# Mutating a nanobody against a LytTR-type protein

The target, an HTH LytTR-type domain-containing protein from Bacteroidota: MQSFFFIHLNKQFIRINLHDIKYVEALAHHVKIYTDHGNFIPHLSLKQLETKLPMDLFARVNRSTLVPLQRIVSFDKDTAFLKDKKFSFTDKYKKEFEEKVTILLHQENNAGKTPE

The starting nanobody, numbered sequentially along its chain: QVQLQESGGGLVQAGGSLRLSCAASGSISSFNFIDWDRQAPGKQRELVATILRDGKTFYADSVKGRFTISRDNAKNTVYLQMNSLKPEDTAVYYCNANAVSRDFRARQYWGQGTQVTVSS

Predicted starting complex, target first:
């Protein structure tokens, strides 16, 4: 699986490296891709983008926001916290997010337990 | 190297209007898109409005119907017309421009910001 993709803008194909993505937000029939090196607004829907991304590395947090798992610093019941930004989960996407990540909890028997 | 300068901020009563300007030192027709962002004290920076090279525009829900982004390529200036202002619109407003240079790097240029204060 490639660690990058190309978007079409202004008669050019522009490389976007997955590790550079901070988060993605929907703008009607476009997405705004925020990266460490600048931002892009290709004519793609969030759903179209999701069909091309390795979704074991990304999580939808709500109807309009997609976040790389590696960029989530912490979360609580309602909110995903990134370095400089926070986003609210909807209930559906919170449950989907929790299925993708490993959560280690203290239990009476500490050995071998993994997040649910 | 492109420089951006915002102007047009100030103190205005609720319900009033302001027009912000973002003047560029170079041609704005070459940018992929130009944004207005804002940041209120103690709050995270948020996107307010975007204008693409082809003229399509996008707005945050909180300002839709009240704010209009536009540009004048001949004057190398982007505008934000702000109508029906509310106290919650109080913030420093920043313009920023986004391009992809011939060296395959995205370039983003920021202004210094202009203060908008809406009194109740």
């Amino acid at each position: 699986m490639q660690s990058f993709f190309f978007i079409h803008l202004n008669k050019q194909f522009i490389r976007i490296n997955l590790h550079d993505i901070k988060y993605v937000e929907a703008l009607a029939h476009h997405v705004k891709i925020y990266t460490d090196h600048g931002n892009f607004i290709p004519h793609l829907s969030l759903k179209q983008l999701e069909t091309k991304l390795p979704m074991d590395l990304f999580a939808r947090v709500n109807r309009s926001t997609l976040v790389p798992l590696q960029r989530i610093v912490s979360f609580d019941k309602d909110t995903a916290f990134l370095k400089d930004k926070k986003f609210s989960f909807t209930d559906k996407y919170k449950k989907e997010f929790e299925e993708k990540v490993t959560i280690l909890l203290h239990q009476e028997n500490n050995a071998g337990k993994t997040p649910e | 190297q492109v420089q951006l300068q915002e102007s047009g901020g100030g103190l205005v009563q609720a319900g009033g209007s302001l027009r912000l300007s973002c003047a560029a030192s170079g041609s704005i027709s070459s940018f992929n898109f130009i944004d207005w962002d804002r940041q209120a004290p103690g709050k995270q920076r948020e996107l307010v409005a975007t204008i693409l090279r082809d003229g399509k525009t996008f707005y945050a829900d909180s300002v839709k119907g009240r704010f209009t982004i536009s540009r004048d390529n001949a004057k190398n200036t982007v505008y934000l017309q702000m109508n029906s202002l509310k106290p919650e619109d109080t913030a420093v407003y920043y313009c920023n421009a986004n391009a992809v240079s011939r060296d395959f790097r995205a370039r983003q240029y920021w202004g210094q910001g202009t203060q908008v204060t809406v009194s109740s």

Every structure and change in binding described here was predicted, and none was measured.

1. The first design changed nanobody phenylalanine 33 to asparagine, phenylalanine 58 to tyrosine and alanine 106 to glycine. Phe33 in CDR1 had rested on target Lys32, Asn39, Phe40 and Ile41, Phe58 in CDR2 on target Leu27, Ala28 and His30, and Ala106 in CDR3 on target Gly38 and Phe40. The design scored far below the starting nanobody, which remained the reference, the best design so far. No reliable complex emerged to show which mutation mattered.

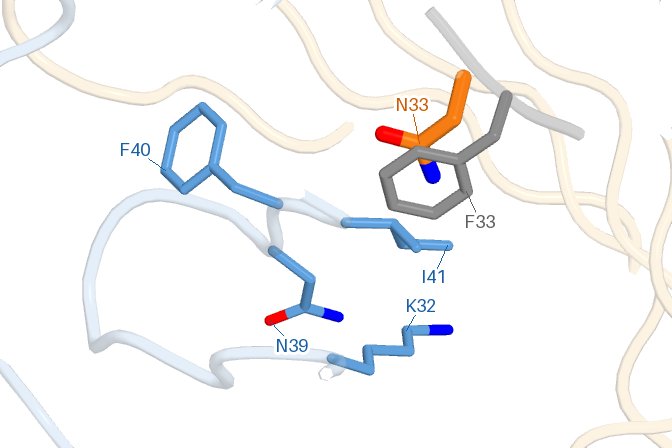
Phenylalanine 33 to asparagine, with the old side chain gray, the new one orange, and target Lys32, Asn39, Phe40 and Ile41 blue. Each close-up shows one of several predicted models, with close polar atoms joined by dashes; a bond that most other predictions lack is treated as absent in the text.

2. Asparagine 32 to leucine in CDR1 came with asparagine 98 to aspartate in CDR3. Asn32 had hydrogen-bonded to target Asn10, while Asn98 grazed target Asn39. The pair was predicted to diminish binding greatly, and the nanobody's placement became uncertain. One possible cost was a negative charge at 98, partly shielded from water.

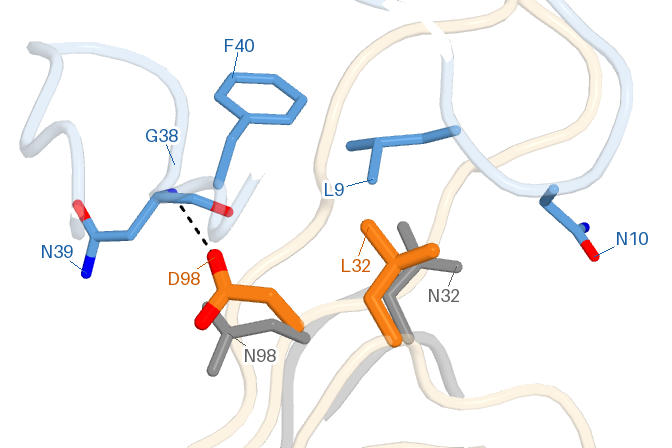
Asparagine 32 to leucine and asparagine 98 to aspartate, near target Asn10, Asn39 and Phe40.

3. Two CDR3 mutations followed, valine 100 to tyrosine and arginine 107 to tyrosine. Val100 had leaned on target Phe40, and Arg107 had no lasting contact. The modelled interaction got stronger, making this the reference. Tyr100 kept target Phe40, reached Leu9 and hydrogen-bonded to the Asn39 backbone, although nanobody Arg53 eased away from target Asn10. Tyr107 found no steady partner, so the gain probably came from the broad ring and added hydrogen bond at 100.

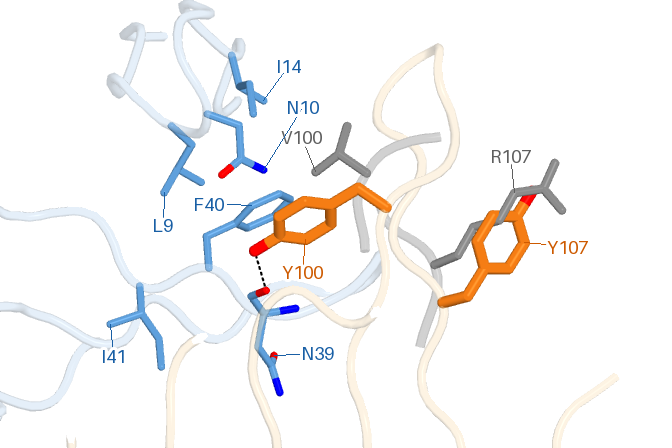
Valine 100 to tyrosine and arginine 107 to tyrosine, with target Leu9, Asn39 and Phe40.

4. In CDR2, the mutations were threonine 50 to glycine, leucine 52 to aspartate and arginine 53 to lysine. Leu52 had sat against target Ile41, while Thr50 and Arg53 only brushed target Ile41 and Asn10, respectively. This set was expected to reduce affinity sharply. It gave no dependable structure, but a carboxylate would plausibly be a poor neighbor for the target's oily Ile41.

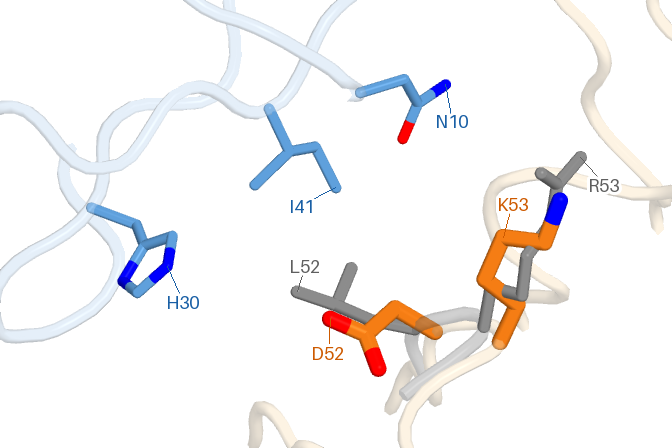
Leucine 52 to aspartate and arginine 53 to lysine, overlaid on the reference pose beside target Asn10, His30 and Ile41.

5. This design combined phenylalanine 58 to tyrosine, tyrosine 100 to phenylalanine and alanine 106 to valine. On the target, the first had touched Leu27 and His30, the second Leu9, Phe40 and the Asn39 backbone, and the third Gly38 and Phe40. The modelled interaction got much weaker. Phe100 lost the hydrogen bond and shifted to target Asn10 and Ile14, Tyr58 lost target His30, and Val106 lost target Gly38. New contacts from nanobody Leu52 and Arg53 apparently could not compensate.

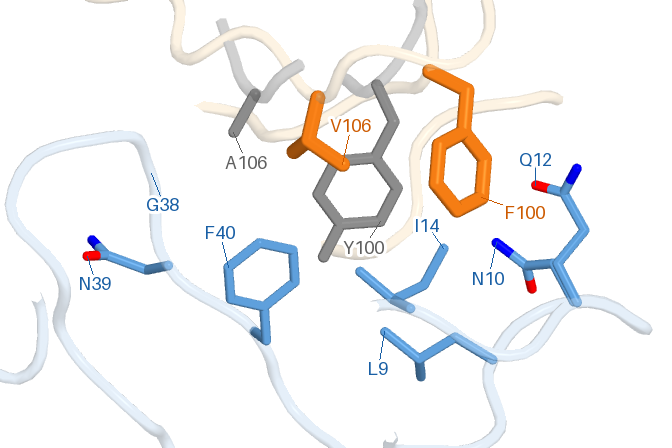
Tyrosine 100 to phenylalanine and alanine 106 to valine, with target Asn10, Ile14, Gly38 and Phe40.

6. Leucine 52 to phenylalanine was paired with tyrosine 100 to proline. Leu52 had met target Ile41, and Tyr100 had engaged target Leu9, Asn39 and Phe40. The result scored far below the reference and could not be placed reliably. Proline may have distorted CDR3 while removing its aromatic contact, and phenylalanine may have crowded target Ile41.

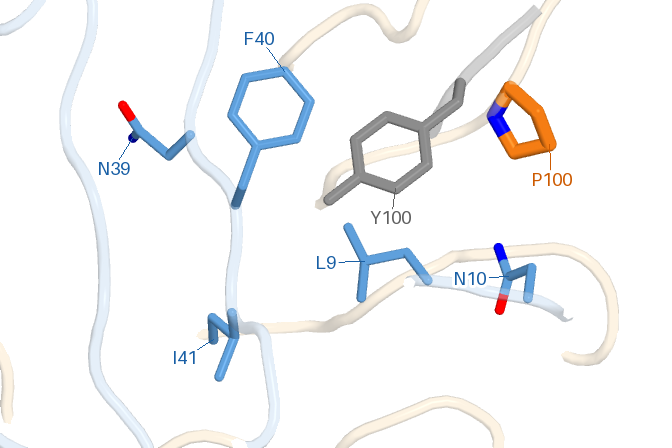
Tyrosine 100 to proline, overlaid on the reference pose near target Leu9, Asn39 and Phe40.

7. Next came phenylalanine 33 to serine and tyrosine 100 to phenylalanine. Phe33 had covered target Lys32, Asn39 and Ile41, while Tyr100 lay on target Leu9 and Phe40 and bonded to the Asn39 backbone. The mutations were predicted to diminish binding severely. With no trustworthy complex, the cause was unclear, though removing the tyrosine hydroxyl had again accompanied a loss.

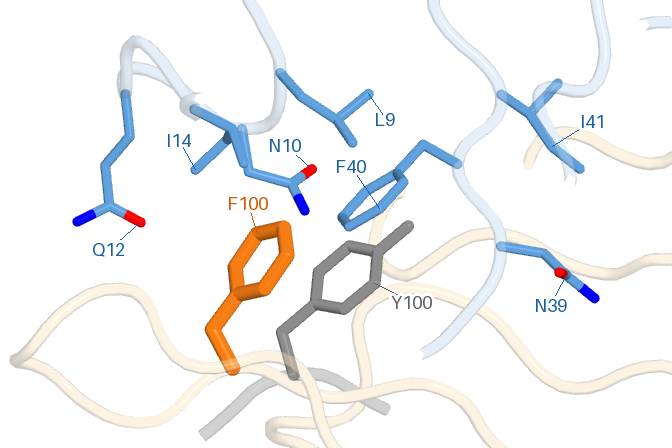
Tyrosine 100 to phenylalanine, with target Leu9, Ile14, Asn39 and Phe40.

8. Asparagine 32 to leucine returned, alongside arginine 102 to proline and alanine 106 to glycine in CDR3. Asn32 had skimmed target Asn10, Arg102 had no stable partner, and Ala106 lay against target Gly38 and Phe40. The combination was expected to enhance affinity and became the reference. Leu32 settled on target Phe40, Gly106 formed a backbone-to-backbone hydrogen bond with target His37, and Pro102 grazed target Gln12. Nanobody Arg53 regained target Asn10, while Tyr100 left target Leu9. Leucine likely suited the aromatic surface, and glycine may have let the backbones approach. Both had appeared in losing designs, which cast suspicion on their earlier companions.

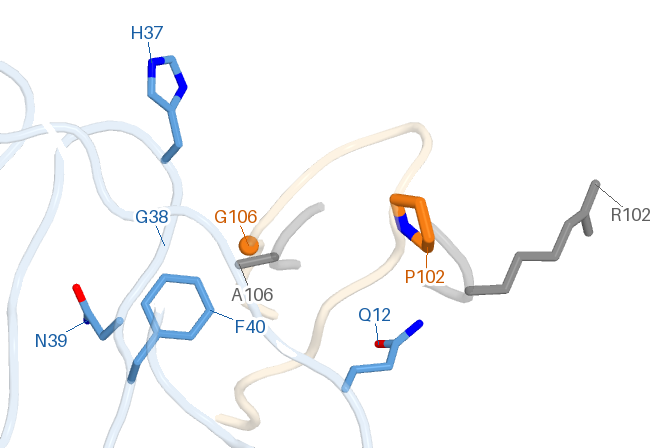
Alanine 106 to glycine and arginine 102 to proline, with target Gln12, His37, Gly38 and Phe40.

9. Phenylalanine 33 to leucine was tried with arginine 105 to phenylalanine. Phe33 had spanned target Lys32, Asn39, Phe40 and Ile41, while Arg105 in CDR3 formed a salt bridge with target Asp20 and rested on His37. The design scored far below the reference. Leu33 kept only target Phe40 and Ile41, and Phe105 scarcely reached target Asn17 and His37. Despite some new packing elsewhere, losing the charge pair was probably costly.

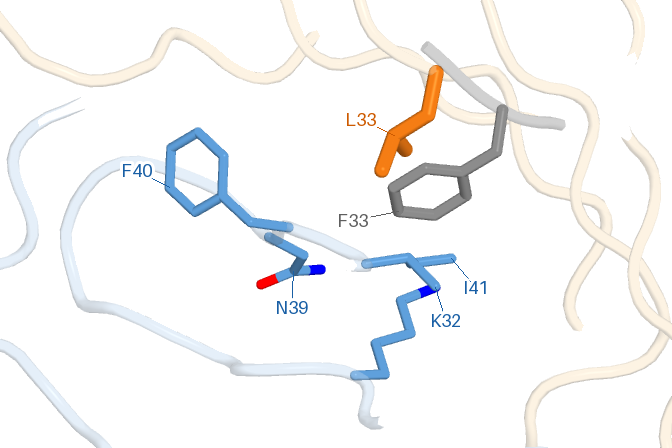
Phenylalanine 33 to leucine, with target Lys32, Asn39, Phe40 and Ile41.

10. The mutations here were aspartate 35 to tyrosine in CDR1, phenylalanine 58 to leucine in CDR2 and glutamine 108 to leucine in CDR3. Asp35 had made a salt bridge with target Lys32, Phe58 touched target Leu27, Ala28 and His30, and Gln108 brushed target Asn39. The modelled interaction became far weaker, with no clear docking arrangement. Replacing the lysine's acidic partner with a bulky neutral ring was a plausible cause.

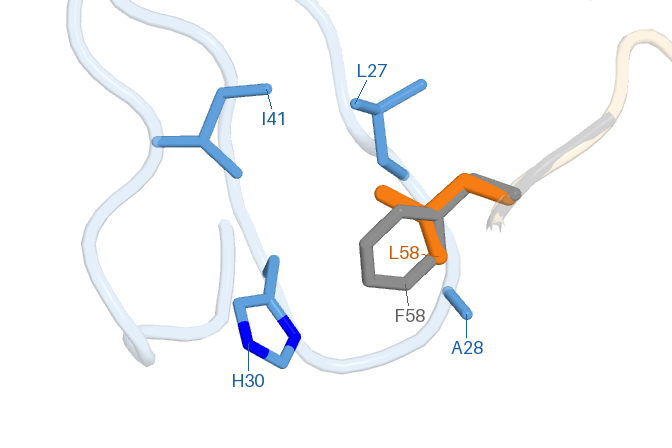
Phenylalanine 58 to leucine, overlaid on the reference pose beside target Leu27, Ala28 and His30.

11. Phenylalanine 33 to glutamate joined asparagine 98 to arginine and glycine 106 to proline. Phe33 had lain across target Lys32 and Asn39 through Ile41, Asn98 lightly touched target Asn39, and Gly106 bonded to the target's His37 backbone. Together they were expected to reduce affinity greatly, and the geometry was unresolved. Proline lacks a backbone NH and glycine's flexibility, so it may have broken that bond, while the new charges may have been hard to bury.

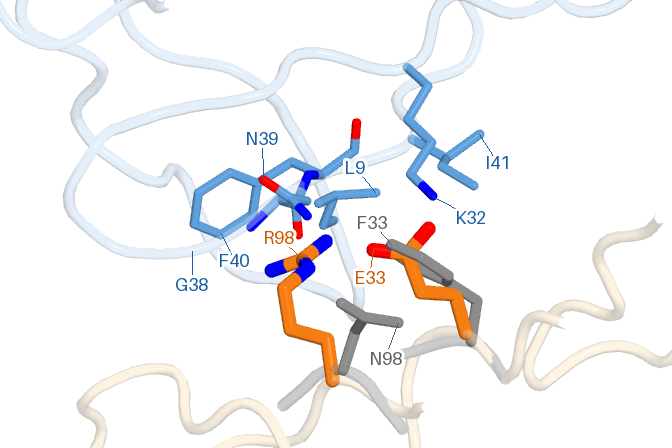
Phenylalanine 33 to glutamate and asparagine 98 to arginine, overlaid on the reference pose near target Lys32, Asn39 and Ile41.

12. This design changed arginine 53 to threonine, asparagine 98 to glycine and tyrosine 100 to tryptophan. Arg53 had contacted target Asn10, Asn98 skimmed target Asn39, and Tyr100 by now sat on target Ile14 and Phe40. It scored far below the reference, without a convincing complex. Tryptophan may have been too large for the site, or glycine may have loosened the base of CDR3.

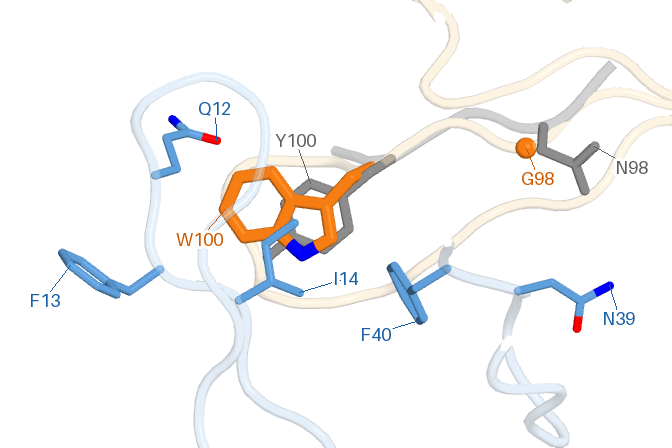
Tyrosine 100 to tryptophan and asparagine 98 to glycine, with target Ile14, Asn39 and Phe40.

13. Phenylalanine 58 to tyrosine came with tyrosine 100 to isoleucine and arginine 105 to leucine. Their target partners had been Leu27, Ala28 and His30 for the first, Ile14 and Phe40 for the second, and Asp20 and His37 for the third. The set was predicted to diminish binding steeply. No pose could be trusted, but leucine cannot form a salt bridge and isoleucine lacks a flat ring, so either could have contributed.

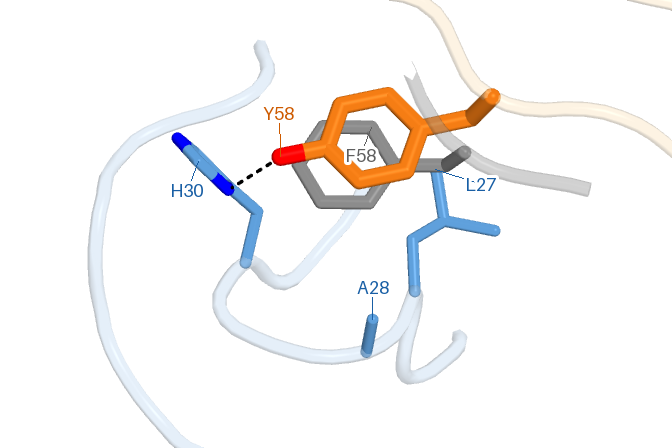
Phenylalanine 58 to tyrosine, with target Leu27, Ala28 and His30.

14. Phenylalanine 33 to asparagine was combined with arginine 53 to serine and tyrosine 100 to phenylalanine. Phe33 had covered target Lys32 and Asn39 through Ile41, Arg53 met target Asn10, and Tyr100 touched target Ile14 and Phe40. The modelled interaction got much weaker. Asn33 retained only target Ile41, and Phe100 only target Ile14. Nanobody Ser53 and Asn98 gained hydrogen bonds to target Asn10 and the Asn39 backbone, respectively, but withdrawing both 33 and 100 from target Phe40 may have outweighed them.

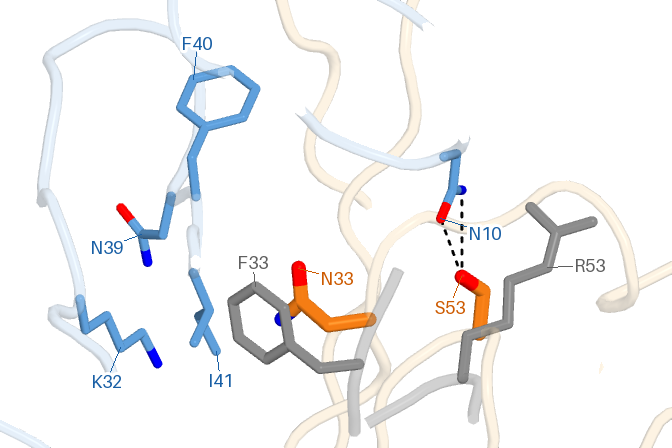
Phenylalanine 33 to asparagine and arginine 53 to serine, with target Asn10, Lys32, Phe40 and Ile41.

15. Another design carried phenylalanine 33 to serine, arginine 53 to serine and phenylalanine 58 to tyrosine. Phe33 had rested on the target patch around Ile41, Arg53 on target Asn10, and Phe58 on target Leu27, Ala28 and His30. These mutations were expected to reduce affinity heavily and left the binding mode uncertain. Every design with Tyr58 had fared badly, hinting that its hydroxyl fitted poorly, though it was never tested alone.

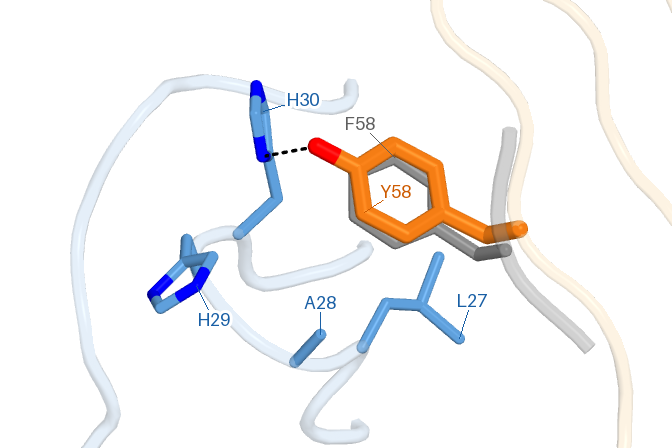
Phenylalanine 58 to tyrosine, beside target Leu27, Ala28, His29 and His30.

16. Phenylalanine 33 to asparagine and phenylalanine 58 to leucine were joined by phenylalanine 104 to arginine in CDR3. Phe33 had touched target Lys32 and Asn39 through Ile41, Phe58 met target Leu27, Ala28 and His30, and Phe104 had no persistent contact. The trio was predicted to boost binding and became the reference. Asn33 and nanobody Thr50 lay against target Ile41, Leu58 kept target Leu27 and His30, and Arg104 found no steady partner. These contacts did not explain the gain, but the ring at 33 was evidently dispensable in this setting.

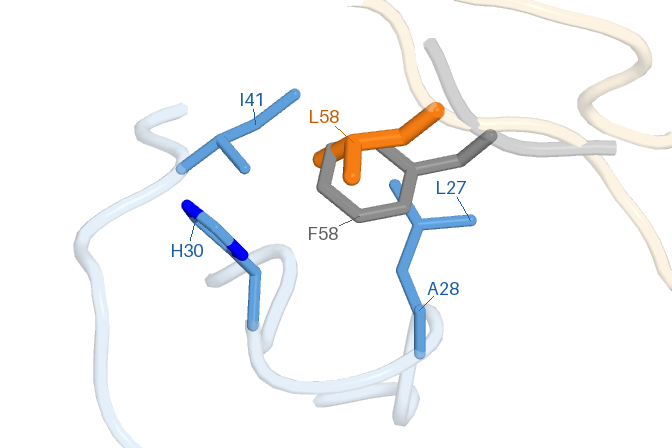
Phenylalanine 58 to leucine, with target Leu27, Ala28, His30 and Ile41.

17. CDR2 received arginine 53 to phenylalanine, lysine 56 to leucine and leucine 58 to phenylalanine. Arg53 had leaned on target Asn10, Lys56 on target His30, and Leu58 on target Leu27 and His30. The design scored below the reference. Phe53 added target Leu9 and Phe58 recovered target Ala28, but Leu56 hardly reached target His30. Other contacts shifted too: nanobody Asn98 gained a hydrogen bond to target Asn39, while Gly106 lost its bond to target His37 and framework Gln44 its packing against target Lys86. The losses may have outweighed the extra aromatic contact.

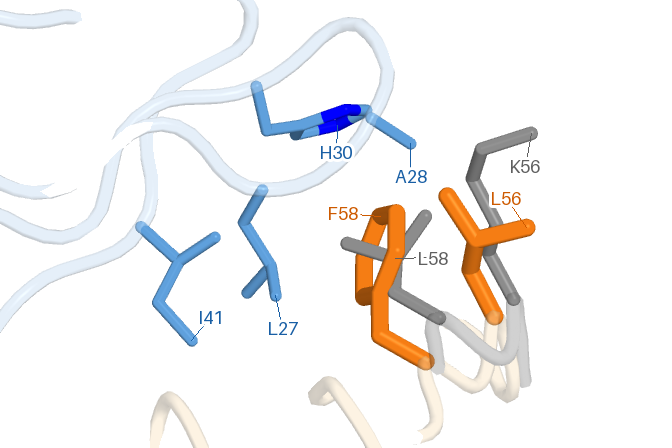
Leucine 58 to phenylalanine and lysine 56 to leucine, with target Leu27, Ala28 and His30.

Design 16 was the best overall, scoring far above the start with a confidently predicted interface. It carried Tyr100 and Tyr107 from design 3, Leu32, Pro102 and Gly106 from design 8, and its own Asn33, Leu58 and Arg104.

Its sequence: QVQLQESGGGLVQAGGSLRLSCAASGSISSFLNIDWDRQAPGKQRELVATILRDGKTLYADSVKGRFTISRDNAKNTVYLQMNSLKPEDTAVYYCNANAYSPDRRGYQYWGQGTQVTVSS

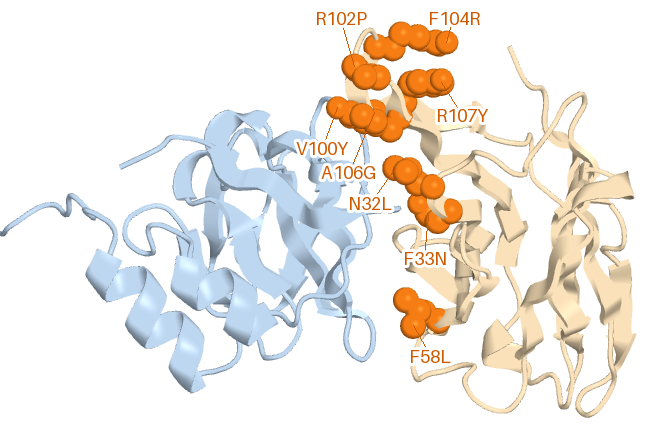
The whole final complex, with the target pale blue, the nanobody pale orange and side chains that differ from the start as orange spheres.

The predictions favored a binder that covered the target's hydrophobic Phe40 and Ile41. Nanobody Leu32 and Tyr100 shared the first, with the tyrosine also reaching target Gln12 and Ile14, while the modestly sized nanobody Asn33, Thr50 and Leu52 surrounded the second. Target Leu27 and His30 accepted leucine or phenylalanine at binder position 58, and the binder's long Lys56 and Arg53 side chains lay against target His30 and Asn10.

Around that core, the favored designs matched charges, pairing nanobody Asp35 with target Lys32 and nanobody Arg105 with target Asp20. Hydrogen bonds involving the backbone tied nanobody Gly106 to target His37, and framework Gln44 and Arg45 to target Lys86 and Lys85.

The predictions argued against removing either salt bridge, replacing the binder's Tyr100, Leu52, Arg53 or Asn98, or placing tyrosine at 58 or valine or proline at 106. Because mutations always came in groups, each preference is an inference, and a mutation from a losing design could still belong in a better one.